# Designing a minibinder against a DUF98 domain protein: which side chains suit this site?

The target is a DUF98 domain-containing protein from Nitrososphaerota, and its binding site poses a mixed chemical problem. Greasy and aromatic side chains on exposed strands sit right next to lysines and arginines. A binder therefore has to cover hydrophobic surface, answer positive charge and keep its own strands paired with the target's, all within 63 residues. The structures and binding effects below are plausible, but they are all computed and none has been measured.

Target: MPQIFNVKNHHLITIDDIYKLEKISDQKFDLVQRILLIDLGNTQQLLDILNNTKTQIRVLSQIEQRDIIKRKSCIISSTNDILAYANSKIYSRKMPFDVLEEIRECKKGIGKIILYHRLEIFKKITEIGYVPGKYIFKNYSLFHMDYRICRINEIFPIQTK

Starting binder: EESQELLEYLLNNIDSIVISIGADDDDDDDNVESHFVVYDDPDGEFQSATVYVDKDGNYWVEE

Computed backbone of the complex, before any changes:
């Protein structure tokens, strides 16, 4: 069994939780890692900026059963490096039809689809974490009209020199 | 079934350390802990899963 060290807070995840994570892990995250862990914006757009070129979404798999769409995807650089993986659980019952149809096309990132359709969302980070030497990750939910419409796990490989 | 096979793989073959900080969620069940795990599958491809454990020590997995 993997060794799992999880700490629960009663408040929203903030920069203070990054400091706690650094202390527990005996790891100091760099500026880019800190931004990725706490950002509440569109991850692909952030990675475009950080990578200084446009990135691409690649949908690796998408399965729809009843009212749930499960998507696995990655964000890749112009040099074909994987910058992030994403696992998304999408609750289709609360989605506007046109948003849902674009998700079913498997062409665009969920964040971009939401943005283009001007869907009002609240983004809540539910967990930030670290797998030593391998990954940092951020788990979050998207809410529309107080309904959870997505749970998303984003995993960022730690680049080694 | 497939979920049981993944659980047995995780229990026996993954020695990764996961360190995380979570916030309370309205949907959380106080009787069940959940743990997000990142791993490389036997083919070397990146995967993740959520492992659940209840108060009786029963484990199960959701991909």
């Amino acid at each position: 069994m993997p060794q799992i060290f999880n700490v629960k807070n009663h408040h929203l995840i903030t920069i203070d939780d990054i400091y706690k994570l650094e202390k527990i892990s005996d790891q100091k995250f760099d500026l880019v890692q800190r931004i990725l862990l706490i950002d509440l914006g569109n991850t692909q757009q952030l990675l475009d900026i950080l990578n200084n070129t446009k990135t691409q979404i690649r949908v690796l798999s998408q399965i729809e059963q009843r009212d749930i769409i499960k998507r696995k995807s990655c964000i890749i650089s112009s040099t074909n490096d994987i910058l992030a993986y994403a696992n998304s659980k999408i609750y289709s019952r609360k989605m506007p039809f046109d948003v849902l149809e674009e998700i079913r096309e498997c062409k665009k990132g969920i964040g971009k689809i939401i943005l283009y359709h001007r869907l009002e969302i609240f983004k809540k980070i539910t967990e930030i974490g670290y797998v030593p030497g391998k990954y940092i990750f951020k788990n979050y939910s998207l809410f529309h009209m107080d309904y959870r419409i997505c749970r998303i796990n984003e995993i960022f490989p730690i680049q080694t020199k | 079934e497939e979920s049981q096979e993944l659980l047995e793989y995780l229990l026996n073959n993954i020695d990764s350390i996961v360190i995380s900080i979570g916030a309370d969620d309205d949907d959380d069940d106080d009787n069940v802990e959940s743990h997000f795990v990142v791993y490389d599958d036997p083919d070397g491809e990146f995967q993740s899963a959520t492992v659940y454990v209840d108060k009786d020590g029963n484990y199960w997995v959701e991909e």

In the starting model, binder strand 1 (I17 to G22) does much of the work. Its backbone hydrogen-bonds with the target's Q3, F5, V7, N9, I128 and Y130, while its I19 and I21 pack on target residues that include F5, L21 and I24. Binder strands 2 and 3 cover the target's Y135, F137 and I155. An aspartate-rich loop supplies D25 and D27, which form salt bridges with the target's R148 and R151. Binder helix 1 reaches the target's M1 through L11.

Each variant below is compared with the parent, meaning the best design so far.

## 1. L10W + E62W

Per the model, L10W + E62W probably leaves recognition of the target about as it was, so the parent stays. Binder L10, on helix 1, only grazes the target's M1 and P2, while W10 packs on P2 and I4. On strand 4, E62 has a salt bridge with the target's K89, and W62 merely packs on that lysine. D25 also loses its salt bridges with the target's R148 and R151. The new aromatic contact may simply be offset by the lost charge pairing.

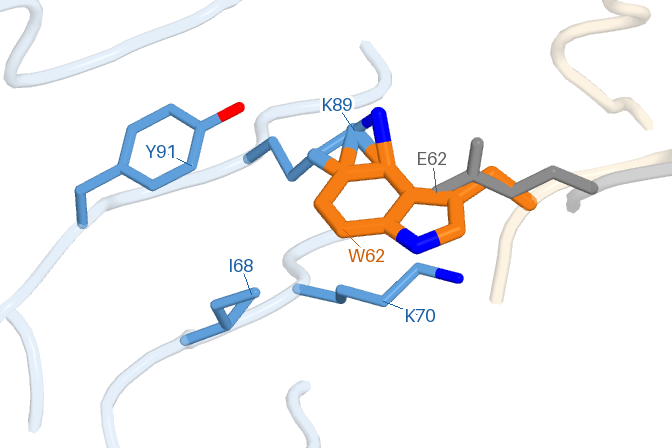
Close-up of E62W, with the old side chain in gray, the new one in orange and the target's I68, K70, K89 and Y91 in blue. Only one of the repeated predictions is pictured each time, with dashes for its possible hydrogen bonds; the text goes by what most predictions agree on, which may be fewer bonds.

## 2. F46V

F46V, compared with the parent, is predicted to enhance affinity for the target by a large margin, and it becomes the new parent. Residue 46 sits on binder strand 3. F46 packs on the target's Y85, Y135 and I155; V46 keeps the two tyrosines but loses steady contact with I155. Fewer contacts with a better result suggests that phenylalanine is too bulky here, though that is an inference. As a single replacement, this one earns its own credit.

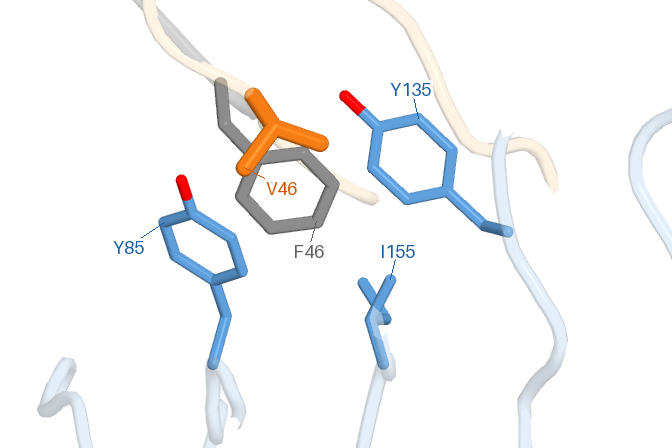
Close-up of F46V with the target's Y85, Y135 and I155.

## 3. V18Q + A23G

V18Q + A23G — predicted call: better, and this variant is the new parent. On strand 1, Q18 keeps everything V18 has: backbone hydrogen bonds with the target's Q3 and F5, and packing on F137. In the loop after it, G23 gives up A23's packing on the target's I13 but keeps the backbone bond with T126. Next door, D24 trades its bonds to the target's N9 and H10 for a salt bridge with R148. That extra charge pairing may help, but the two replacements came together and can't be separated.

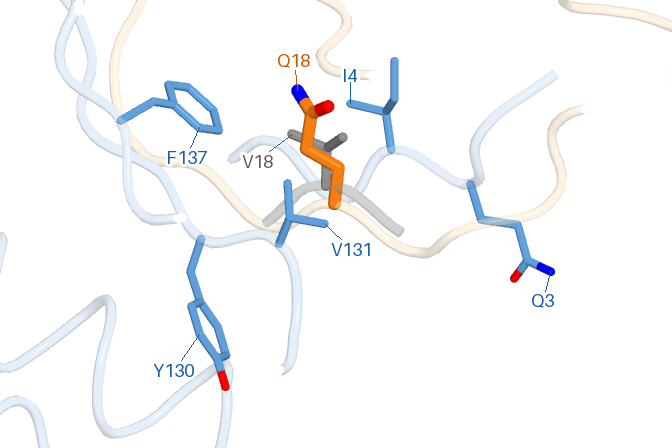
Close-up of V18Q with the target's Q3, I4, Y130, V131 and F137.

## 4. S16A + E45D

Mutation: S16A + E45D | predicted binding call: weakened relative to the parent, which is kept. S16 lies in the loop before strand 1, and A16 retains its backbone hydrogen bond with the target's Q3. On strand 3, E45 makes only marginal contact with the target's Y85, and the shorter D45 makes none that lasts. These changes are too small to explain the drop.

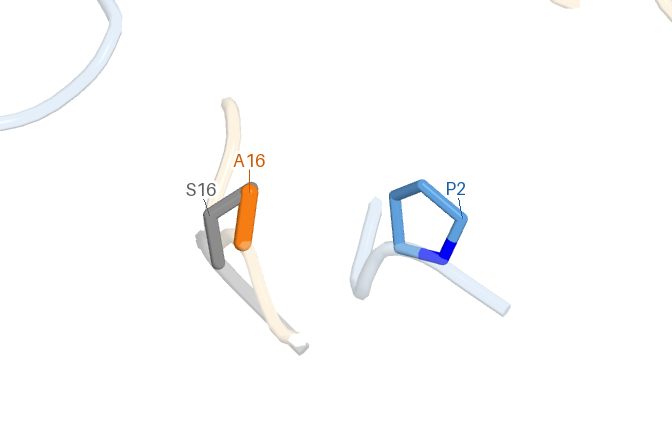
Close-up of S16A with the target's P2.

## 5. I19Y + G22K + D40E

Per the run, I19Y + G22K + D40E appears to boost predicted binding, and it becomes the parent. On strand 1, Y19 swaps I19's contact with the target's L21 for one with P132, and still packs on F5, I24 and S25. K22 adds a side chain where glycine has none, packing on the target's N6, K8 and E127. On strand 2, E40 keeps the hydrogen bond to the target's Y135 but loses D40's salt bridge with K134. The lysine's attraction to acidic E127 is one plausible contributor, but no single replacement can claim the gain.

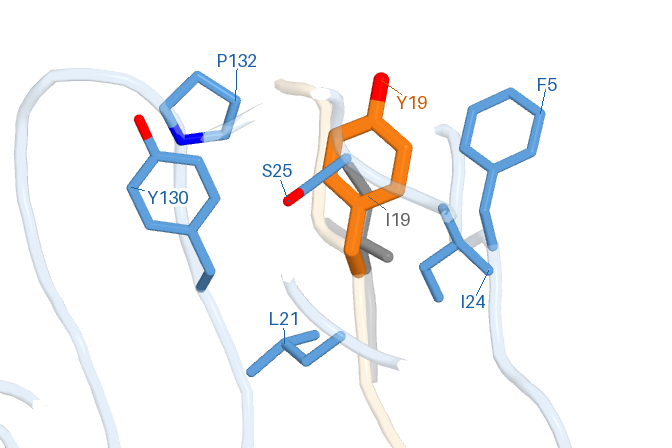
Close-up of I19Y with the target's F5, L21, I24, S25, Y130 and P132.

## 6. H35Y + N58D

Per the model, H35Y + N58D probably impairs recognition of the target severely, so the parent stays. On strand 2, H35 packs on the target's I4 and hydrogen-bonds to N6; Y35 holds no steady contact at all. Residue 58, on strand 4, has none before or after. The binder's D28 also loses its salt bridge with the target's K8. The missing H35 contacts look like the likelier cause, but this pair alone can't prove it.

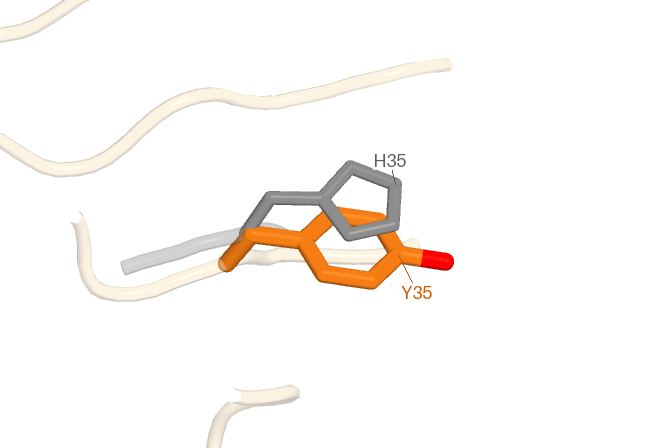
Close-up of H35Y, with the old binder laid onto the new pose and no target residue close enough to be drawn.

## 7. H35Y

H35Y, compared with the parent, is predicted to reduce affinity for the target, again by a large margin, so the parent stays. With N58 untouched, this variant shows that the histidine replacement is enough for a severe predicted loss. The model no longer places the binder reliably, so new contacts can't be read. Tyrosine is larger than histidine and may not fit beside the target's I4 and N6.

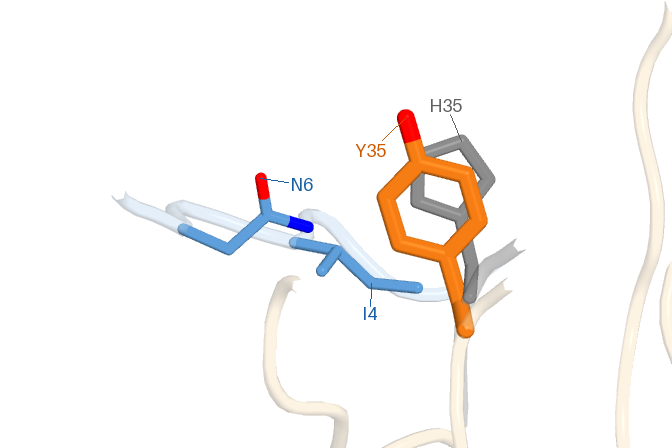
Close-up of H35Y, with the variant laid onto the earlier design's pose, and the target's I4 and N6.

## 8. S16Q + Y19V + F36Y

S16Q + Y19V + F36Y — predicted call: worse, and the parent is kept. Q16 preserves the loop's backbone bond with the target's Q3, and on strand 2 Y36 still packs on F137, N139 and N153, as F36 does. The visible change is on strand 1: V19 reaches the target's L21 and I24 but loses F5, S25 and P132. Valine's smaller size probably accounts for that lost coverage, though the other two replacements may also matter.

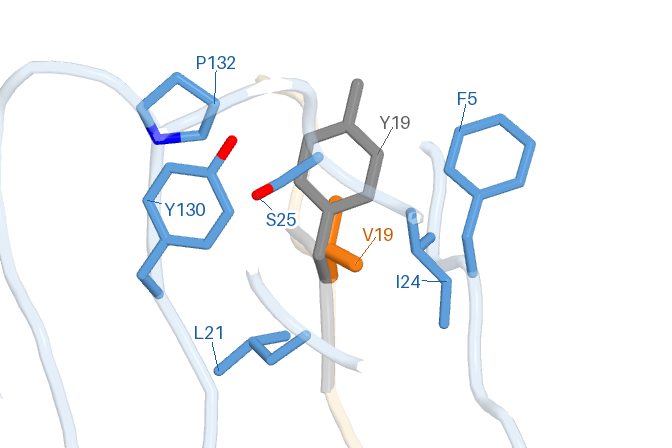
Close-up of Y19V with the target's F5, L21, I24, S25, Y130 and P132.

## 9. I17P + F36S

Mutation: I17P + F36S | predicted binding call: weakened relative to the parent, which stays. P17, at the start of strand 1, still packs on the target's F5 and adds P132, but the neighboring S16 loses its backbone bond with Q3. On strand 2, S36 hydrogen-bonds to the target's E127 and N139 and gives up F36's packing on F137 and N153. A small polar side chain is probably a poor substitute for an aromatic ring beside F137, though the proline may share the blame.

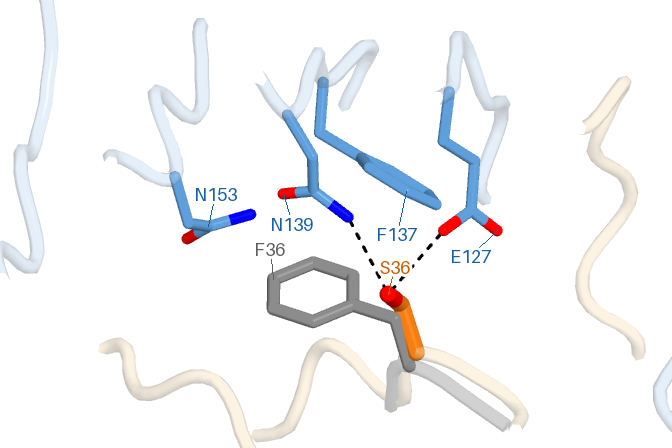
Close-up of F36S with the target's E127, F137, N139 and N153.

## 10. S16D

Per the run, S16D appears to be roughly neutral for predicted binding, and the parent is unchanged. In the loop before strand 1, D16 keeps the backbone bond with the target's Q3 and adds a salt bridge with K134. Elsewhere, the binder's E63 loses its salt bridge with the target's K72, and D25 no longer packs on T126. One charge pair gained for another lost would fit a flat result.

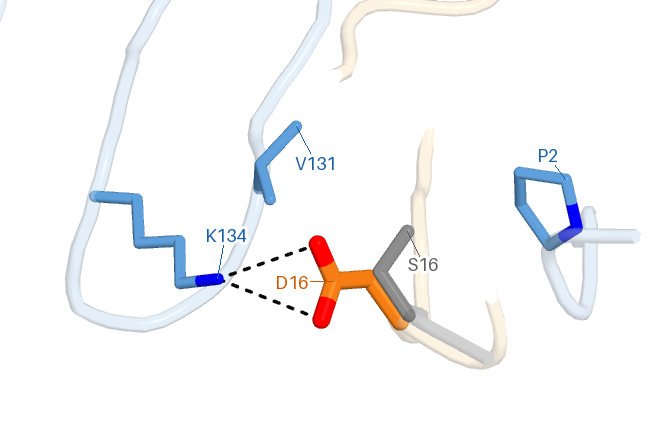
Close-up of S16D with the target's P2, V131 and K134.

## 11. D15N + F36W

Per the model, D15N + F36W probably impairs recognition of the target, so the parent stays. D15, in the loop after helix 1, has no steady contact, and N15 only brushes the target's M1. On strand 2, W36 holds on to the target's N139 and N153 but loses F137. The larger ring system may not fit where phenylalanine does, although D15N is not ruled out as a factor.

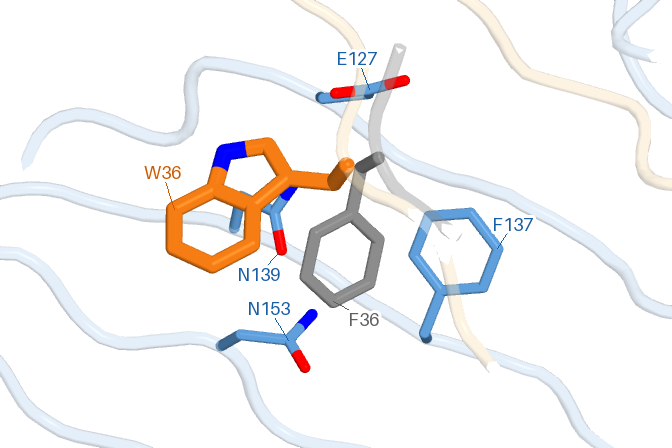
Close-up of F36W with the target's E127, F137, N139 and N153.

## 12. S16T + K22F + D27S

S16T + K22F + D27S, compared with the parent, is predicted to reduce affinity for the target by a large margin, and the parent is retained. T16 loses the loop's backbone bond with the target's Q3. On strand 1, F22 still packs on E127 but drops K22's contacts with N6 and K8 and its backbone pairing with V7. In the acidic loop, D27 bridges the target's R148 and R151, whereas S27 only skims R148. Uncharged serine can't form those salt bridges, which is probably part of the loss.

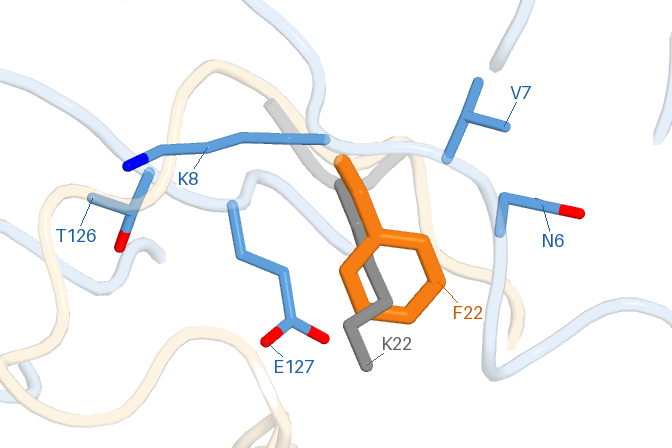
Close-up of K22F with the target's N6, V7, K8, T126 and E127.

## 13. L11I + D28E

L11I + D28E — predicted call: no real difference, so the parent stays. On helix 1, I11 keeps both the packing and the backbone bond that L11 has with the target's M1. In the loop, E28 keeps D28's salt bridge with the target's K8. Both replacements preserve the character of the side chain, greasy for greasy and acid for acid, which probably explains the flat result.

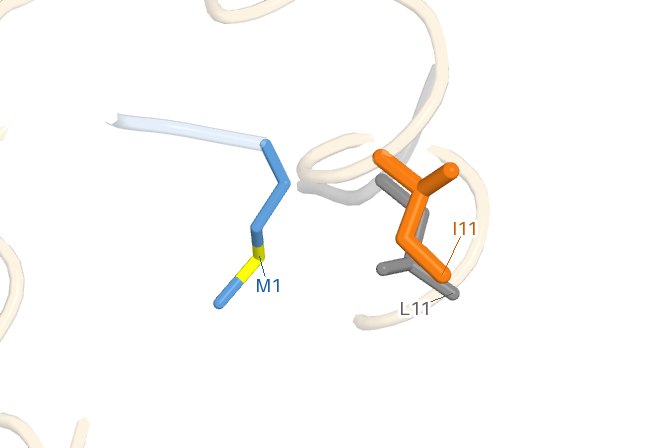
Close-up of L11I with the target's M1.

## 14. N13H + Y19K + K22G

Mutation: N13H + Y19K + K22G | predicted binding call: greatly weakened relative to the parent, which is kept. The model gives no dependable placement, so only the parent's contacts can be discussed. N13, on helix 1, has no steady contact to lose. On strand 1, Y19 packs on the target's F5, I24, S25 and P132, and K22 on N6, K8 and E127. A charged lysine at 19 is probably a poor match for that largely hydrophobic patch, but the three effects remain tangled.

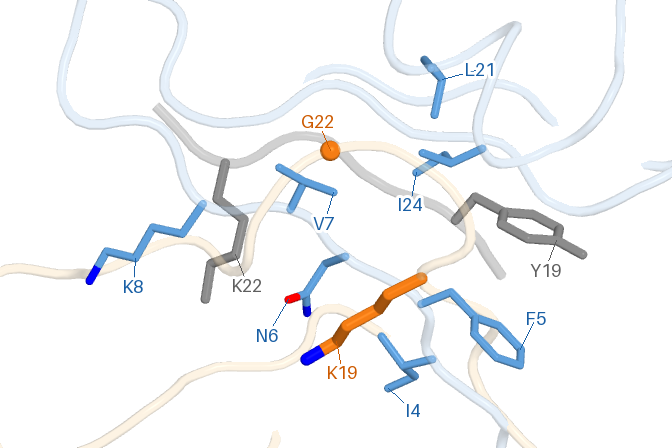
Close-up of Y19K and K22G, with the variant laid onto the earlier design's pose, and the target's I4, F5, N6, V7, K8, L21 and I24.

## 15. L10T + L11A + F36I

Per the run, L10T + L11A + F36I appears to compromise predicted binding, so the parent stays. On helix 1, L10 and L11 both make backbone bonds with the target's M1, and L11 packs on it; T10 barely reaches M1 and A11 misses it. The binder's I14 also lets go of the target's M1 and P2. On strand 2, I36 keeps F137 and N139 but loses N153. Alanine is probably too small to cover M1, though the share owed to each replacement is unknown.

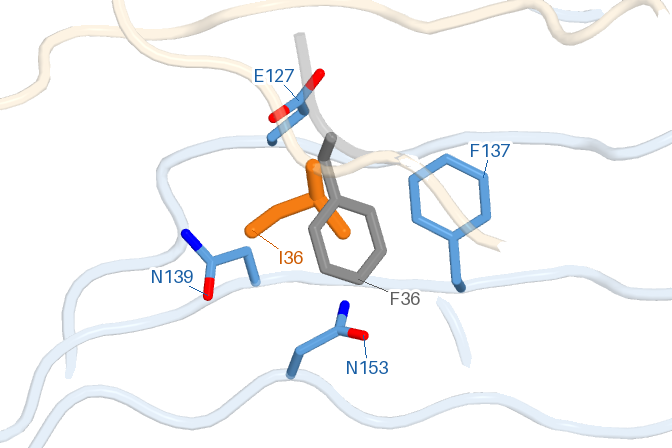
Close-up of F36I with the target's E127, F137, N139 and N153.

## 16. L10N + L11H + D25R

Per the model, L10N + L11H + D25R probably impairs recognition of the target severely, and the parent is kept. N10 and H11 both lose helix 1's hold on the target's M1, and I14 again loses M1 and P2. In the acidic loop, D25 has salt bridges with the target's R148 and R151, while R25 has no lasting contact. Arginine facing two arginines should be repelled, a likely contributor that this variant doesn't isolate.

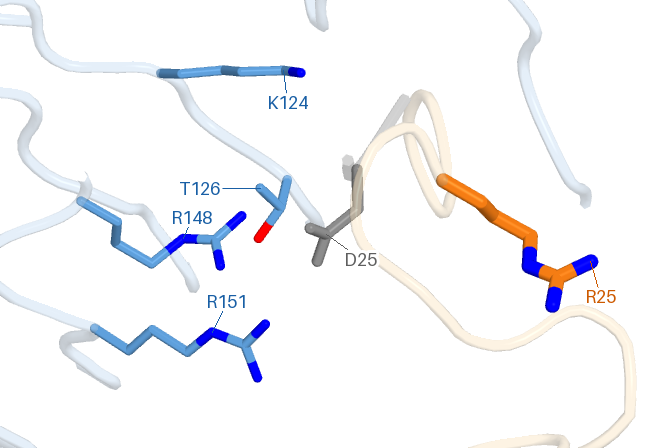
Close-up of D25R with the target's K124, T126, R148 and R151.

## 17. I21L + D27E + F36L

I21L + D27E + F36L, compared with the parent, is predicted to reduce affinity for the target, so the parent stays. The direct contacts barely move. On strand 1, L21 swaps the target's I13 for I24; E27 keeps both arginine salt bridges; and on strand 2, L36 still packs on F137, N139 and N153. Farther away, the binder's E63 loses its salt bridge with the target's K72, and V51 loses M1. The contacts don't settle which replacement is responsible.

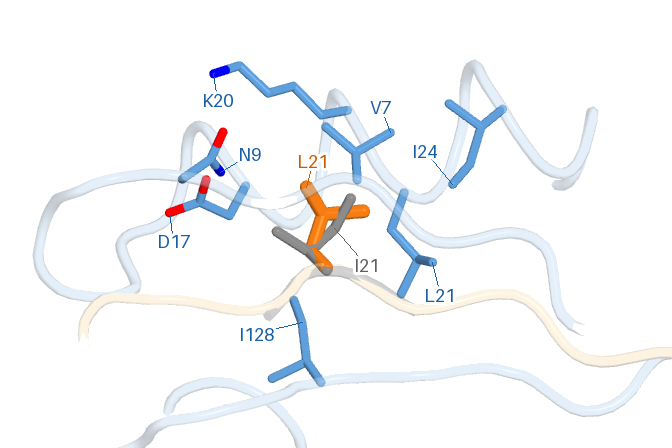
Close-up of I21L with the target's V7, N9, D17, K20, L21, I24 and I128.

## 18. Q18Y + V38F + E40R

Q18Y + V38F + E40R — predicted call: much worse, and the parent stays. On strand 1, Y18 keeps Q18's contacts with the target's Q3, I4, F5 and V131. On strand 2, F38 keeps V38's contacts with Y135, F137 and I155 and adds V131, whereas R40 loses E40's hydrogen bond to Y135. Binder residues L10 and I14 also lose their backbone bonds with the target's M1. Two bulkier side chains may be crowding the interface, but the contacts alone don't prove it.

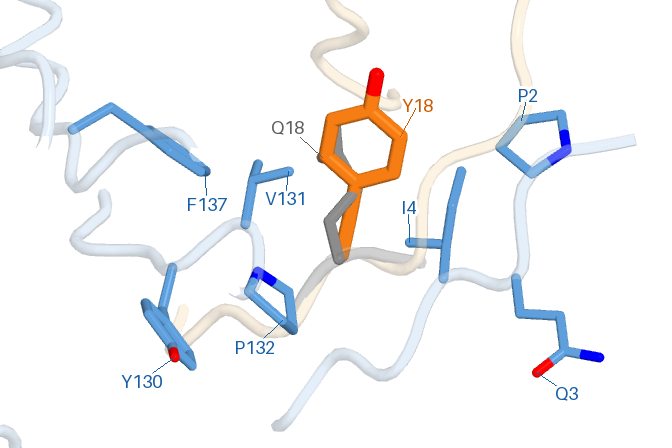
Close-up of Q18Y with the target's P2, Q3, I4, Y130, V131, P132 and F137.

## 19. S16N + Q18D + Y19F

Mutation: S16N + Q18D + Y19F | predicted binding call: greatly weakened relative to the parent, which is kept. Again the model offers no trustworthy placement, so new contacts can't be compared. In the parent, Q18 packs on the target's I4 and V131, and Y19 on F5, I24, S25 and P132. A negative charge at 18 probably suits the greasy pair I4 and V131 badly, but the effects of N16 and F19 can't be separated from it.

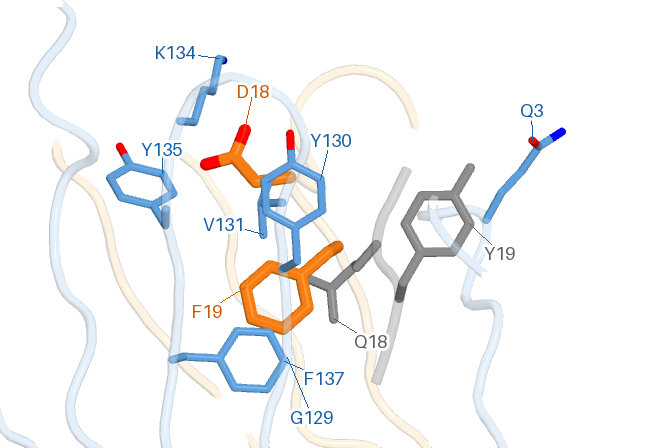
Close-up of Y19F and Q18D, with the variant laid onto the earlier design's pose, and the target's Q3, G129, Y130, V131, K134, Y135 and F137.

## The best design

The overall best is the parent set by I19Y + G22K + D40E, which also carries F46V and V18Q + A23G. It is predicted to bind far better than the starting design.

Final binder: EESQELLEYLLNNIDSIQYSIKGDDDDDDDNVESHFVVYEDPDGEVQSATVYVDKDGNYWVEE

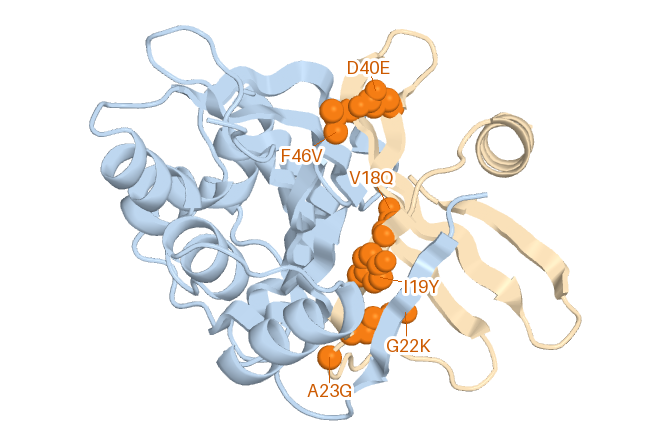
The whole final complex, with the target in pale blue, the binder in pale orange and the side chains that differ from the start as orange spheres.

## What this target wants from a binder

The predictions favor a strand 1 that stays paired with the target's backbone while its side chains match their surroundings. Position 19 seems to want a large side chain that can lie across the target's F5, I24 and P132; tyrosine is the best found, though always tested in company. Glutamine at 18 and lysine at 22 belong to the best design, and every later variant that changes either one scores much worse, always alongside other replacements.

The clearest lessons come from single replacements. Position 46 favors compact valine over phenylalanine, position 35 favors histidine over tyrosine, and position 16 accepts aspartate as readily as serine. Phenylalanine at 36 looks worth keeping beside the target's F137: tyrosine, serine, tryptophan, isoleucine and leucine all appear in weaker variants, but never alone.

Acids suit the loop facing the target's R148, R151 and K8. Glutamate seems tolerable at 28, while serine at 27 and arginine at 25 both appear in much weaker variants. On helix 1, position 11 seems to want a branched greasy side chain against the target's M1, since isoleucine does as well as leucine there, while alanine and histidine lose the contact.

What to avoid, then, is extra bulk at 46 or 35, and probably positive charge facing the target's arginines or any charge set against its greasy patches.